Side-chain swaps in a minibinder against an NTF2 family protein

The target was a nuclear transport factor 2 (NTF2) family protein from Alphaproteobacteria. Its site was a largely nonpolar surface formed by a loop, a nearby helix and the C-terminal stretch.

Target sequence: MQMSVEENKQVVRDYFSASAVGDLARLDQLIADDATRWMIPSTPFSGVANKAEMMAAFEAVSGASDEPFGNEVEHITAEDNRVSVTATSYLKLRSGKVYANQYHFLFFVENGKITSIKEYFDTAHFNEIFTPEEMAKLG

Starting minibinder, 69 residues: PTVAEEIEELIRKLARDNPQLADFANASLERLQEISGQVPEARLRALRDKLRETSGKTAMYALVHFFAQ

The two are predicted to dock like this:
Amino acid sequence: MQMSVEENKQVVRDYFSASAVGDLARLDQLIADDATRWMIPSTPFSGVANKAEMMAAFEAVSGASDEPFGNEVEHITAEDNRVSVTATSYLKLRSGKVYANQYHFLFFVENGKITSIKEYFDTAHFNEIFTPEEMAKLG
Amino acid sequence: PTVAEEIEELIRKLARDNPQLADFANASLERLQEISGQVPEARLRALRDKLRETSGKTAMYALVHFFAQ
Repeated sequence: MQMSVEENKQVVRDYFSASAVGDLARLDQLIADDATRWMIPSTPFSGVANKAEMMAAFEAVSGASDEPFGNEVEHITAEDNRVSVTATSYLKLRSGKVYANQYHFLFFVENGKITSIKEYFDTAHFNEIFTPEEMAKLG
Repeated sequence: PTVAEEIEELIRKLARDNPQLADFANASLERLQEISGQVPEARLRALRDKLRETSGKTAMYALVHFFAQ
């Protein structure tokens, strides 16, 4: 099965659209069963997650806000099976704190499914907003 | 033990087994102790059952989800 660069970009656009509204069924379709997600070091969430951990994270984030999680995709560039994205993220917590970060994502796509994600962001800002205490009292 | 006490022990185990999550686990323990008497028993049982089947980051996400409700 051959996938074009444009088809790979569309899989990634669909991923962001689904994650923005917490569409777990759609995310399950887009993410390969053996997929992994790596997050840049120095947060409690950092390191490698499997698909079950990714799905649990989507569910947790969906519960943390009454508004859609706001990834604003800036640029998408692709070559072969790799899709590179720059984006800004915005989340207003029920506590009133604002998480506003800048991300780079590198996706690997095979046969219309995401097989790997690498996420890079400002960990200092992440840790300032998502303290242990803040995470334990969301809602 | 009560369901709440079972959950507390599972959170303590999370802290012991996962140093990078220990601060979150300890904060979760304190928060649970504040609210458990006000939470429906069925929600506590669901959390306990979820924590028994998970570990590490997945257990952390289950707690985050529970507190966000």

Binder helices 2 and 4 faced the target's P44 to V48 loop, its A52 to A64 helix and its F130 to G139 tail. All structures and binding effects here were computed, not measured. Each mutant was made from and compared with the best design so far, which I call the reference.

The first mutant combined F24I and Y61T. Binder F24 had touched target M135, while Y61 had lain against target F45, A56 and A57 and hydrogen-bonded to R37. The short version: worse predicted binding. The mutant could not be placed reliably, perhaps because two smaller side chains could not cover what the rings had covered.

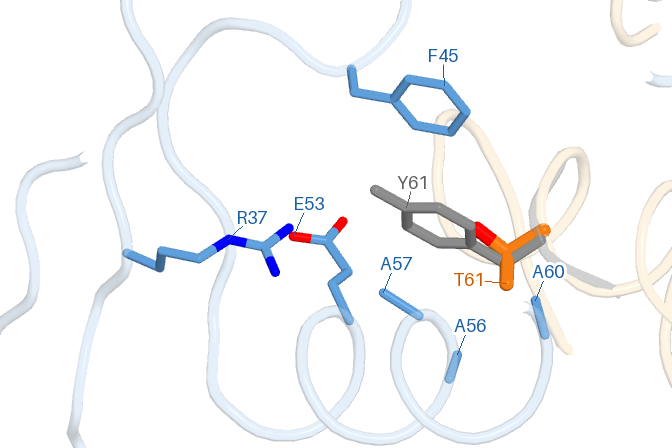
Y61T laid onto the reference pose near target R37, F45 and A57, with the old side chain gray, the new one orange and target residues blue. Only one of the repeated predictions is pictured each time, with dashes for its possible hydrogen bonds; the description keeps to bonds found in a majority of the models.

Next came F24Y, A27D, T58L and Y61I. Besides the same two rings, this replaced A27, which touched target P132, and T58, which grazed target E53. Predicted binding trailed that of the reference. No dependable pose emerged, and the blame could not be assigned to any one swap.

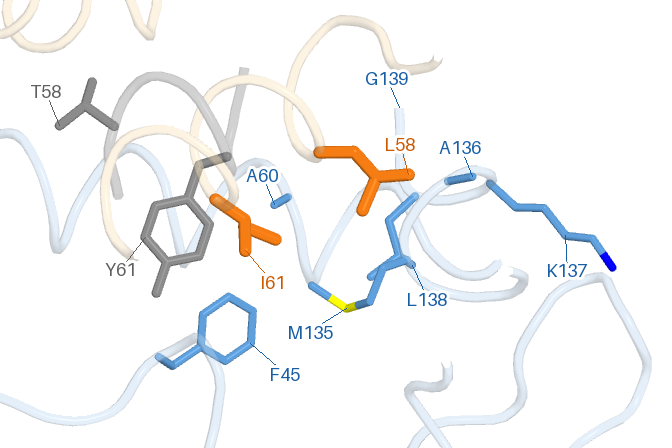
Y61I and T58L, with target F45, A60 and M135 to G139.

Q20Y and Y61D changed a glutamine that skimmed target P44 and the tyrosine lying across target F45, A56 and A57. The computed call was unfavorable, again without a trustworthy pose. A carboxylate would plausibly be costly to bury on that nonpolar patch, though Q20Y may have contributed.

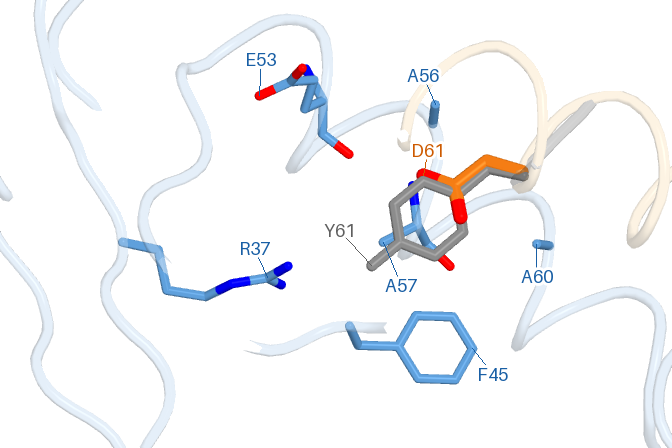
Y61D laid onto the reference pose, with target R37, F45, A56 and A57.

S28A, M60F, V64I and A68S came together. Binder S28 had grazed target A136, M60 had touched F45, and V64 had touched A60. Binder A68 had sat against target G63, with a backbone hydrogen bond to R94. The upshot was far better predicted binding, and this became the reference.

Binder F60 now also reached target M135, I64 added M135 and L138, and S68 stayed on G63. Binder L21 and F24 gained contact with the target's F45 loop, while the hydrogen bonds to R37 and R94 and some packing on A136 were lost. Fuller nonpolar burial may have outweighed those losses, but this mutant alone could not separate the swaps.

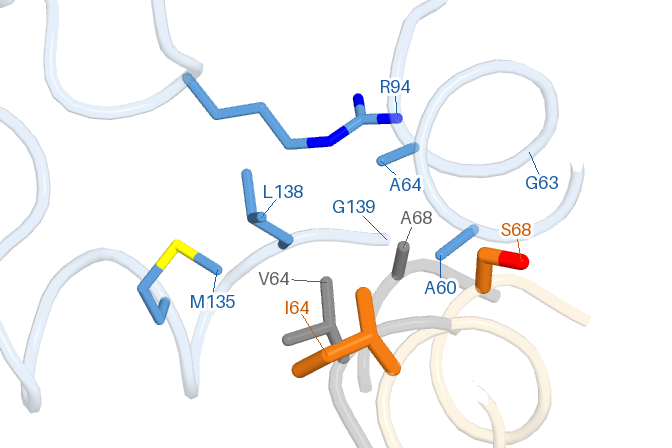
A68S and V64I, with target A60, G63, R94, M135 and L138.

F24Y was then tried alone, on a ring now nestled among target P44, F45, F130, T131, P132 and M135. Modelled binding surpassed that of the reference, and the swap was kept. Tyrosine retained all those neighbors and added a hydrogen bond to the target's F130 backbone. The gain probably came from giving that backbone a polar partner without disturbing the ring's fit.

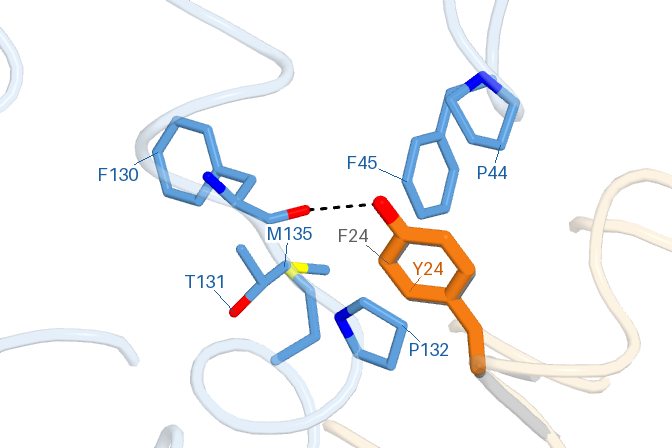
F24Y among target P44, F45, F130, T131, P132 and M135.

I64F and S68A replaced an isoleucine touching target A60 and L138 and a serine touching target G63 and G139. The predicted effect was neutral, so the reference stayed. Binder F64 met target F45 and M135 instead, and A68 touched G63 and L138, with a backbone hydrogen bond to R94. However, binder F60 lost target F45, and binder K57 lost a salt bridge to target E53, so gains and losses may have cancelled.

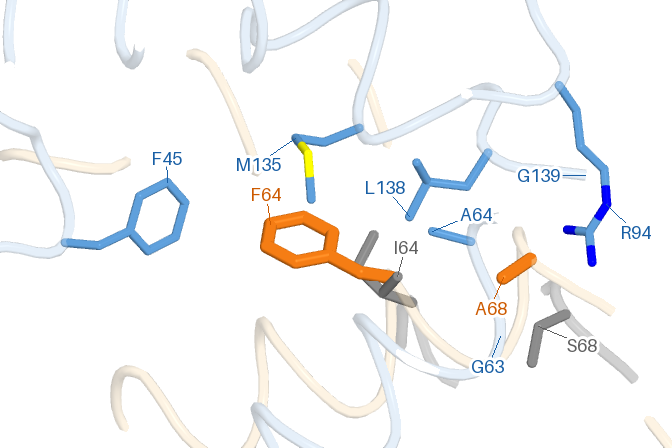
S68A and I64F, with target F45, G63, R94, M135 and L138.

A28S restored the starting serine at a position that only brushed target A136. In short, predicted binding was far worse. Serine brushed A136 too, and binder I64 even gained target M135, so the contacts did not explain the drop. One possibility is that alanine, the better helix former, steadied helix 2. The result suggested that S28A had mattered in the earlier four-swap mutant.

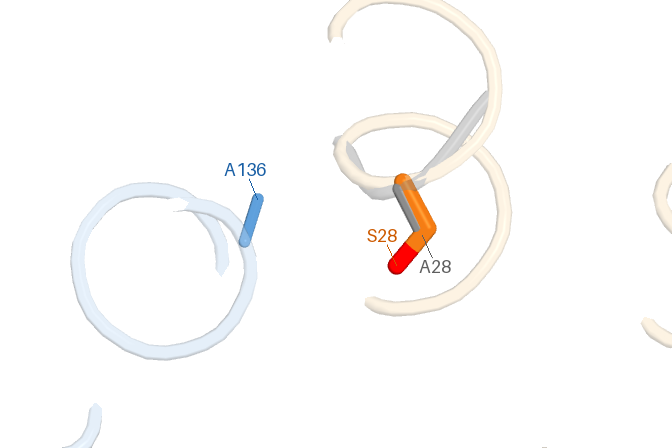
A28S beside target A136.

Another mutant carried L32I, F60M and I64F. Binder L32 had no lasting target contact, F60 touched target F45 and M135, and I64 touched target A60 and L138. Its predicted binding beat the reference, and all three swaps were carried forward. F64 spanned target F45, M135 and L138, while M60 only grazed F45, and binder R31 and F67 settled against target A136. A ring at 64 may fit better without another ring one helical turn away at 60, although that pairing was not isolated.

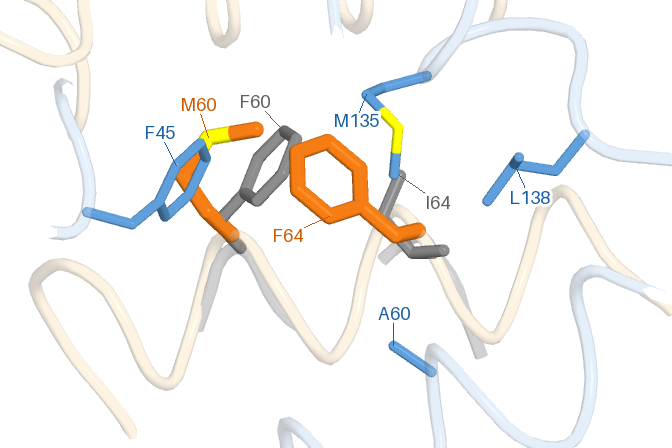
I64F and F60M, with target F45, A60, M135 and L138.

Y24D replaced the tyrosine that sat between the target's loop and tail and bonded to the F130 backbone. The computed verdict was strongly unfavorable, and no reliable pose was found. Aspartate was presumably too short to fill that space, and it brought a charge into mostly nonpolar surroundings.

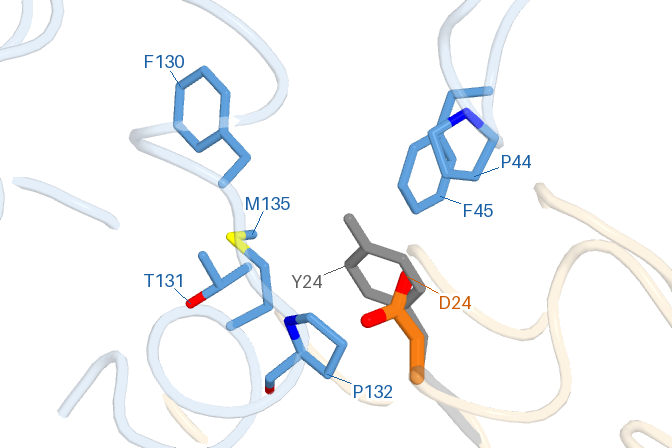
Y24D laid onto the reference pose, with target P44, F45, F130, P132 and M135.

D23Y and F64L changed an aspartate resting on target P132 and the ring spanning target F45, M135 and L138. The short answer was that predicted binding was much weaker. Y23 still touched P132, but L64 no longer reached F45, although binder M60 gained contact there. Losing that bridge was a plausible cause, with the share due to D23Y unknown.

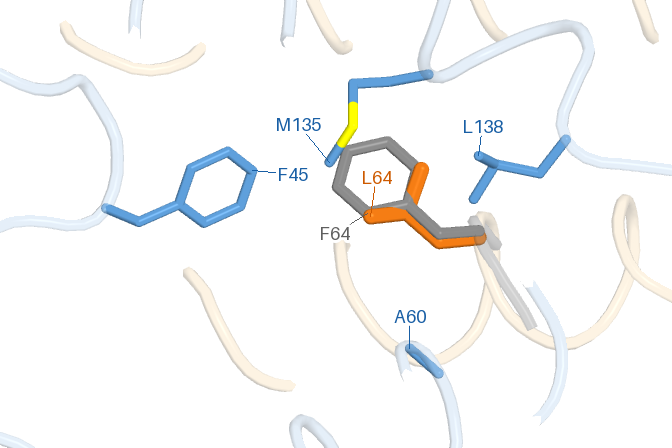
F64L, with target F45, A60, M135 and L138.

H65S and S68A followed. Binder H65 had leaned on target E59 and bonded to its backbone, while S68 had touched target G63 and L138, with a backbone hydrogen bond to R94. Expected binding exceeded that of the reference, and both swaps were kept. S65 hydrogen-bonded to the target's A60 backbone, A68 held G63 and L138 without the R94 bond, and binder M60 regained target F45. A small polar residue may suit this close approach between helices, and alanine may stabilize the binder's helix, but neither swap was tested alone.

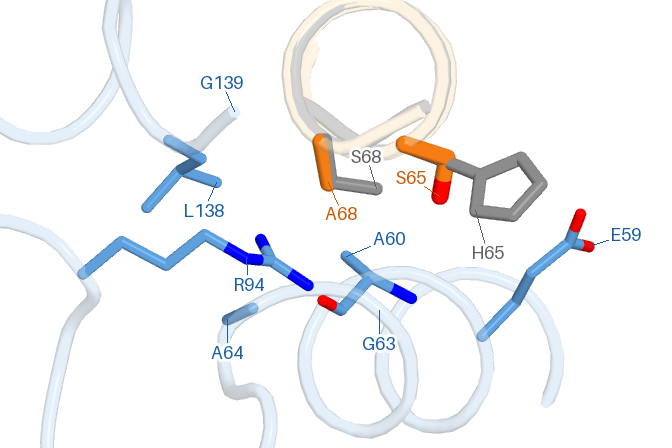
S68A and H65S, with target E59, A60, G63, R94 and L138.

F64L was then made by itself, replacing the ring that touched target F45, M135 and L138. The prediction came out unfavorable. Leucine kept M135 and L138 but missed F45, and binder A68 lost target L138. Being hydrophobic was apparently not enough here without the reach to join the target's loop and tail.

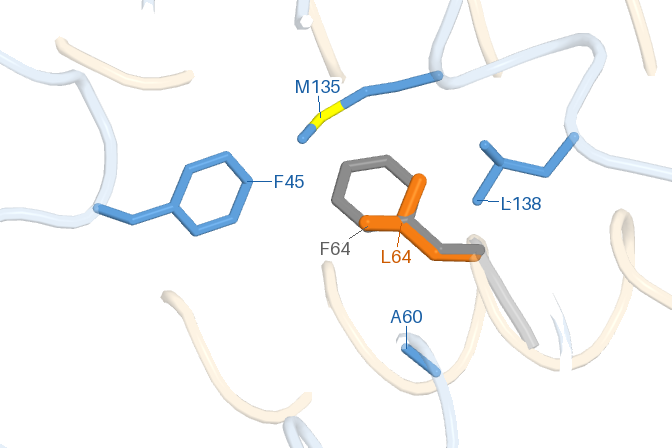
F64L, with target F45, A60, M135 and L138.

Y61F and F64I altered that same bridging ring and the tyrosine lying on target F45, E53, A56, A57 and A60. Put briefly, modelled binding was far worse. F61 kept all the tyrosine's neighbors, while I64 traded target F45 for A60. That fit the need for reach at 64, but the contacts did not clearly explain so large a drop, and the missing hydroxyl at 61 may also have mattered.

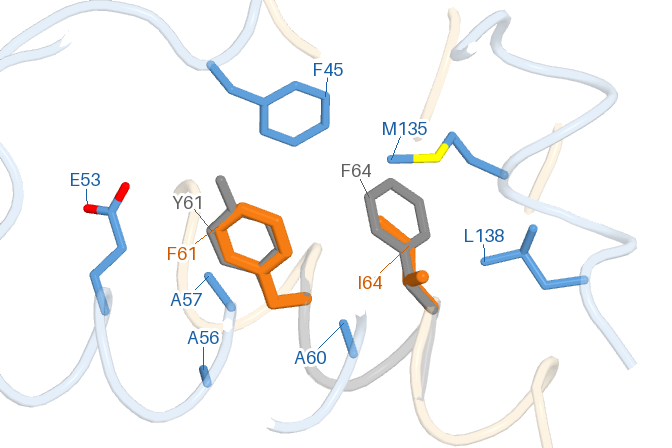
Y61F and F64I, with target F45, E53, A57, A60, M135 and L138.

Q20W, L21R, Y24F and A28I all fell in helix 2. Binder Q20 and A28 had skimmed target P44 and A136 respectively, L21 had covered target P44 and F45, and Y24 had sat between loop and tail. Predicted binding fell far behind the reference, with no credible pose. A charge against F45, the lost bond to F130 and crowding at binder position 28 were all possible causes.

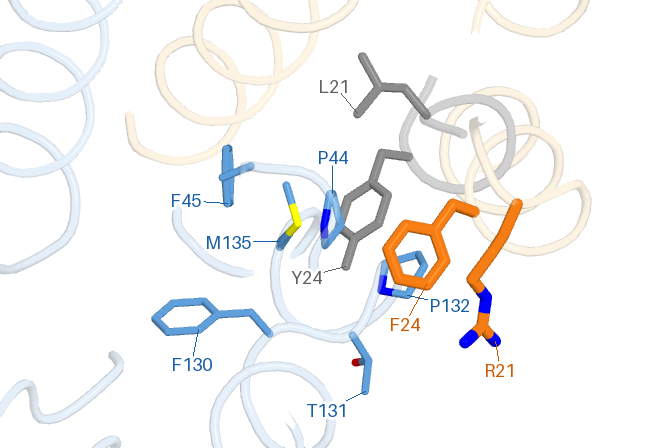
Y24F and L21R, with target P44, F45, F130, P132 and M135.

D23W, S65E and F67I were made together. Binder D23 had touched target P132, S65 had bonded to the A60 backbone, and F67 had rested on A136 with a backbone-to-backbone hydrogen bond to G139. The modelled effect was strongly unfavorable, and the pose was too uncertain to read. Glutamate at 65 might have been repelled by target E59, but either other swap could have been responsible.

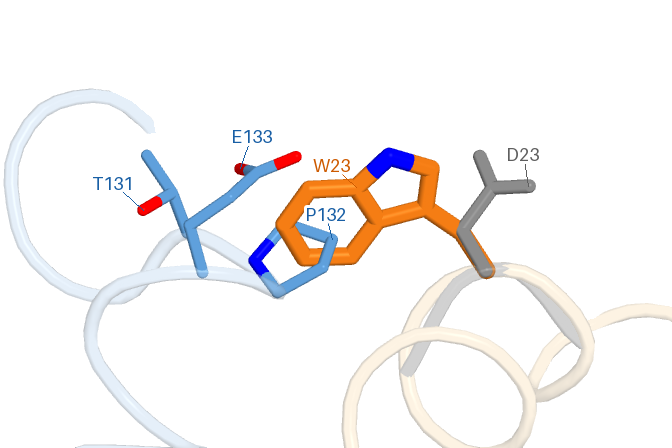
D23W laid onto the reference pose, with target T131, P132 and E133.

F67Y added a hydroxyl to the residue that rested on target A136 and bonded through its backbone to G139. The short version: worse expected binding. Y67 kept both interactions, but neighboring binder A68 lost target L138. The hydroxyl found no new target partner and may have nudged the end of the helix out of place.

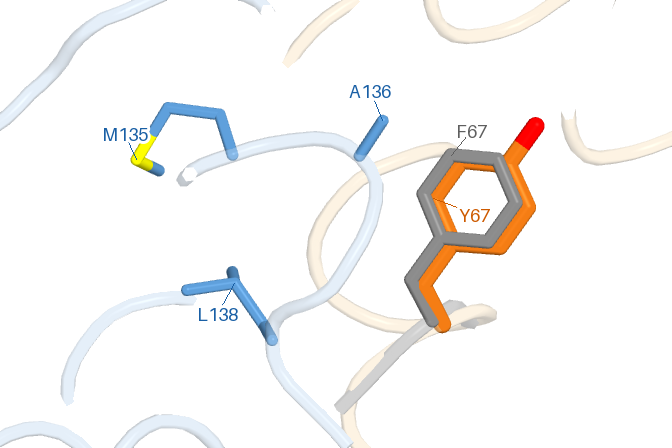
F67Y, with target M135, A136 and L138.

The best design overall was the reference left by H65S and S68A. It differed from the start by F24Y, S28A, L32I, V64F and H65S, with positions 60 and 68 back at their original residues. It had a confidently modelled interface and was predicted to bind far better than the start.

Final sequence: PTVAEEIEELIRKLARDNPQLADYANAALERIQEISGQVPEARLRALRDKLRETSGKTAMYALFSFFAQ

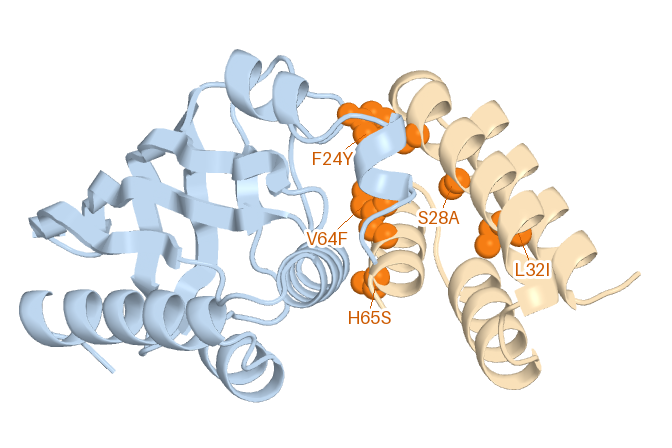
The whole final complex, with the target pale blue, the binder pale orange and side chains that differ from the start as orange spheres.

For this target, the predictions favored three binder rings gathered around target F45. Y24 filled the space between loop and tail and bonded to the F130 backbone, Y61 covered the alanine-rich target helix, and F64 linked F45 to M135 and L138. Nonpolar binder L21 and M60 added to the cover on F45, while K57, never varied, bonded to the loop's backbone and paired with target E53. Around that core, the favored binder residues were alanine at 28, phenylalanine at 67, and the small pair of serine at 65 and alanine at 68.

The predictions argued most directly against aspartate at 24, serine at 28, leucine at 64 and tyrosine at 67. Every mutant that replaced Y61 also fared worse, though always with other swaps present. Overall, the predictions favored keeping charge off the nonpolar center and adding a hydroxyl only where the target offered it a partner.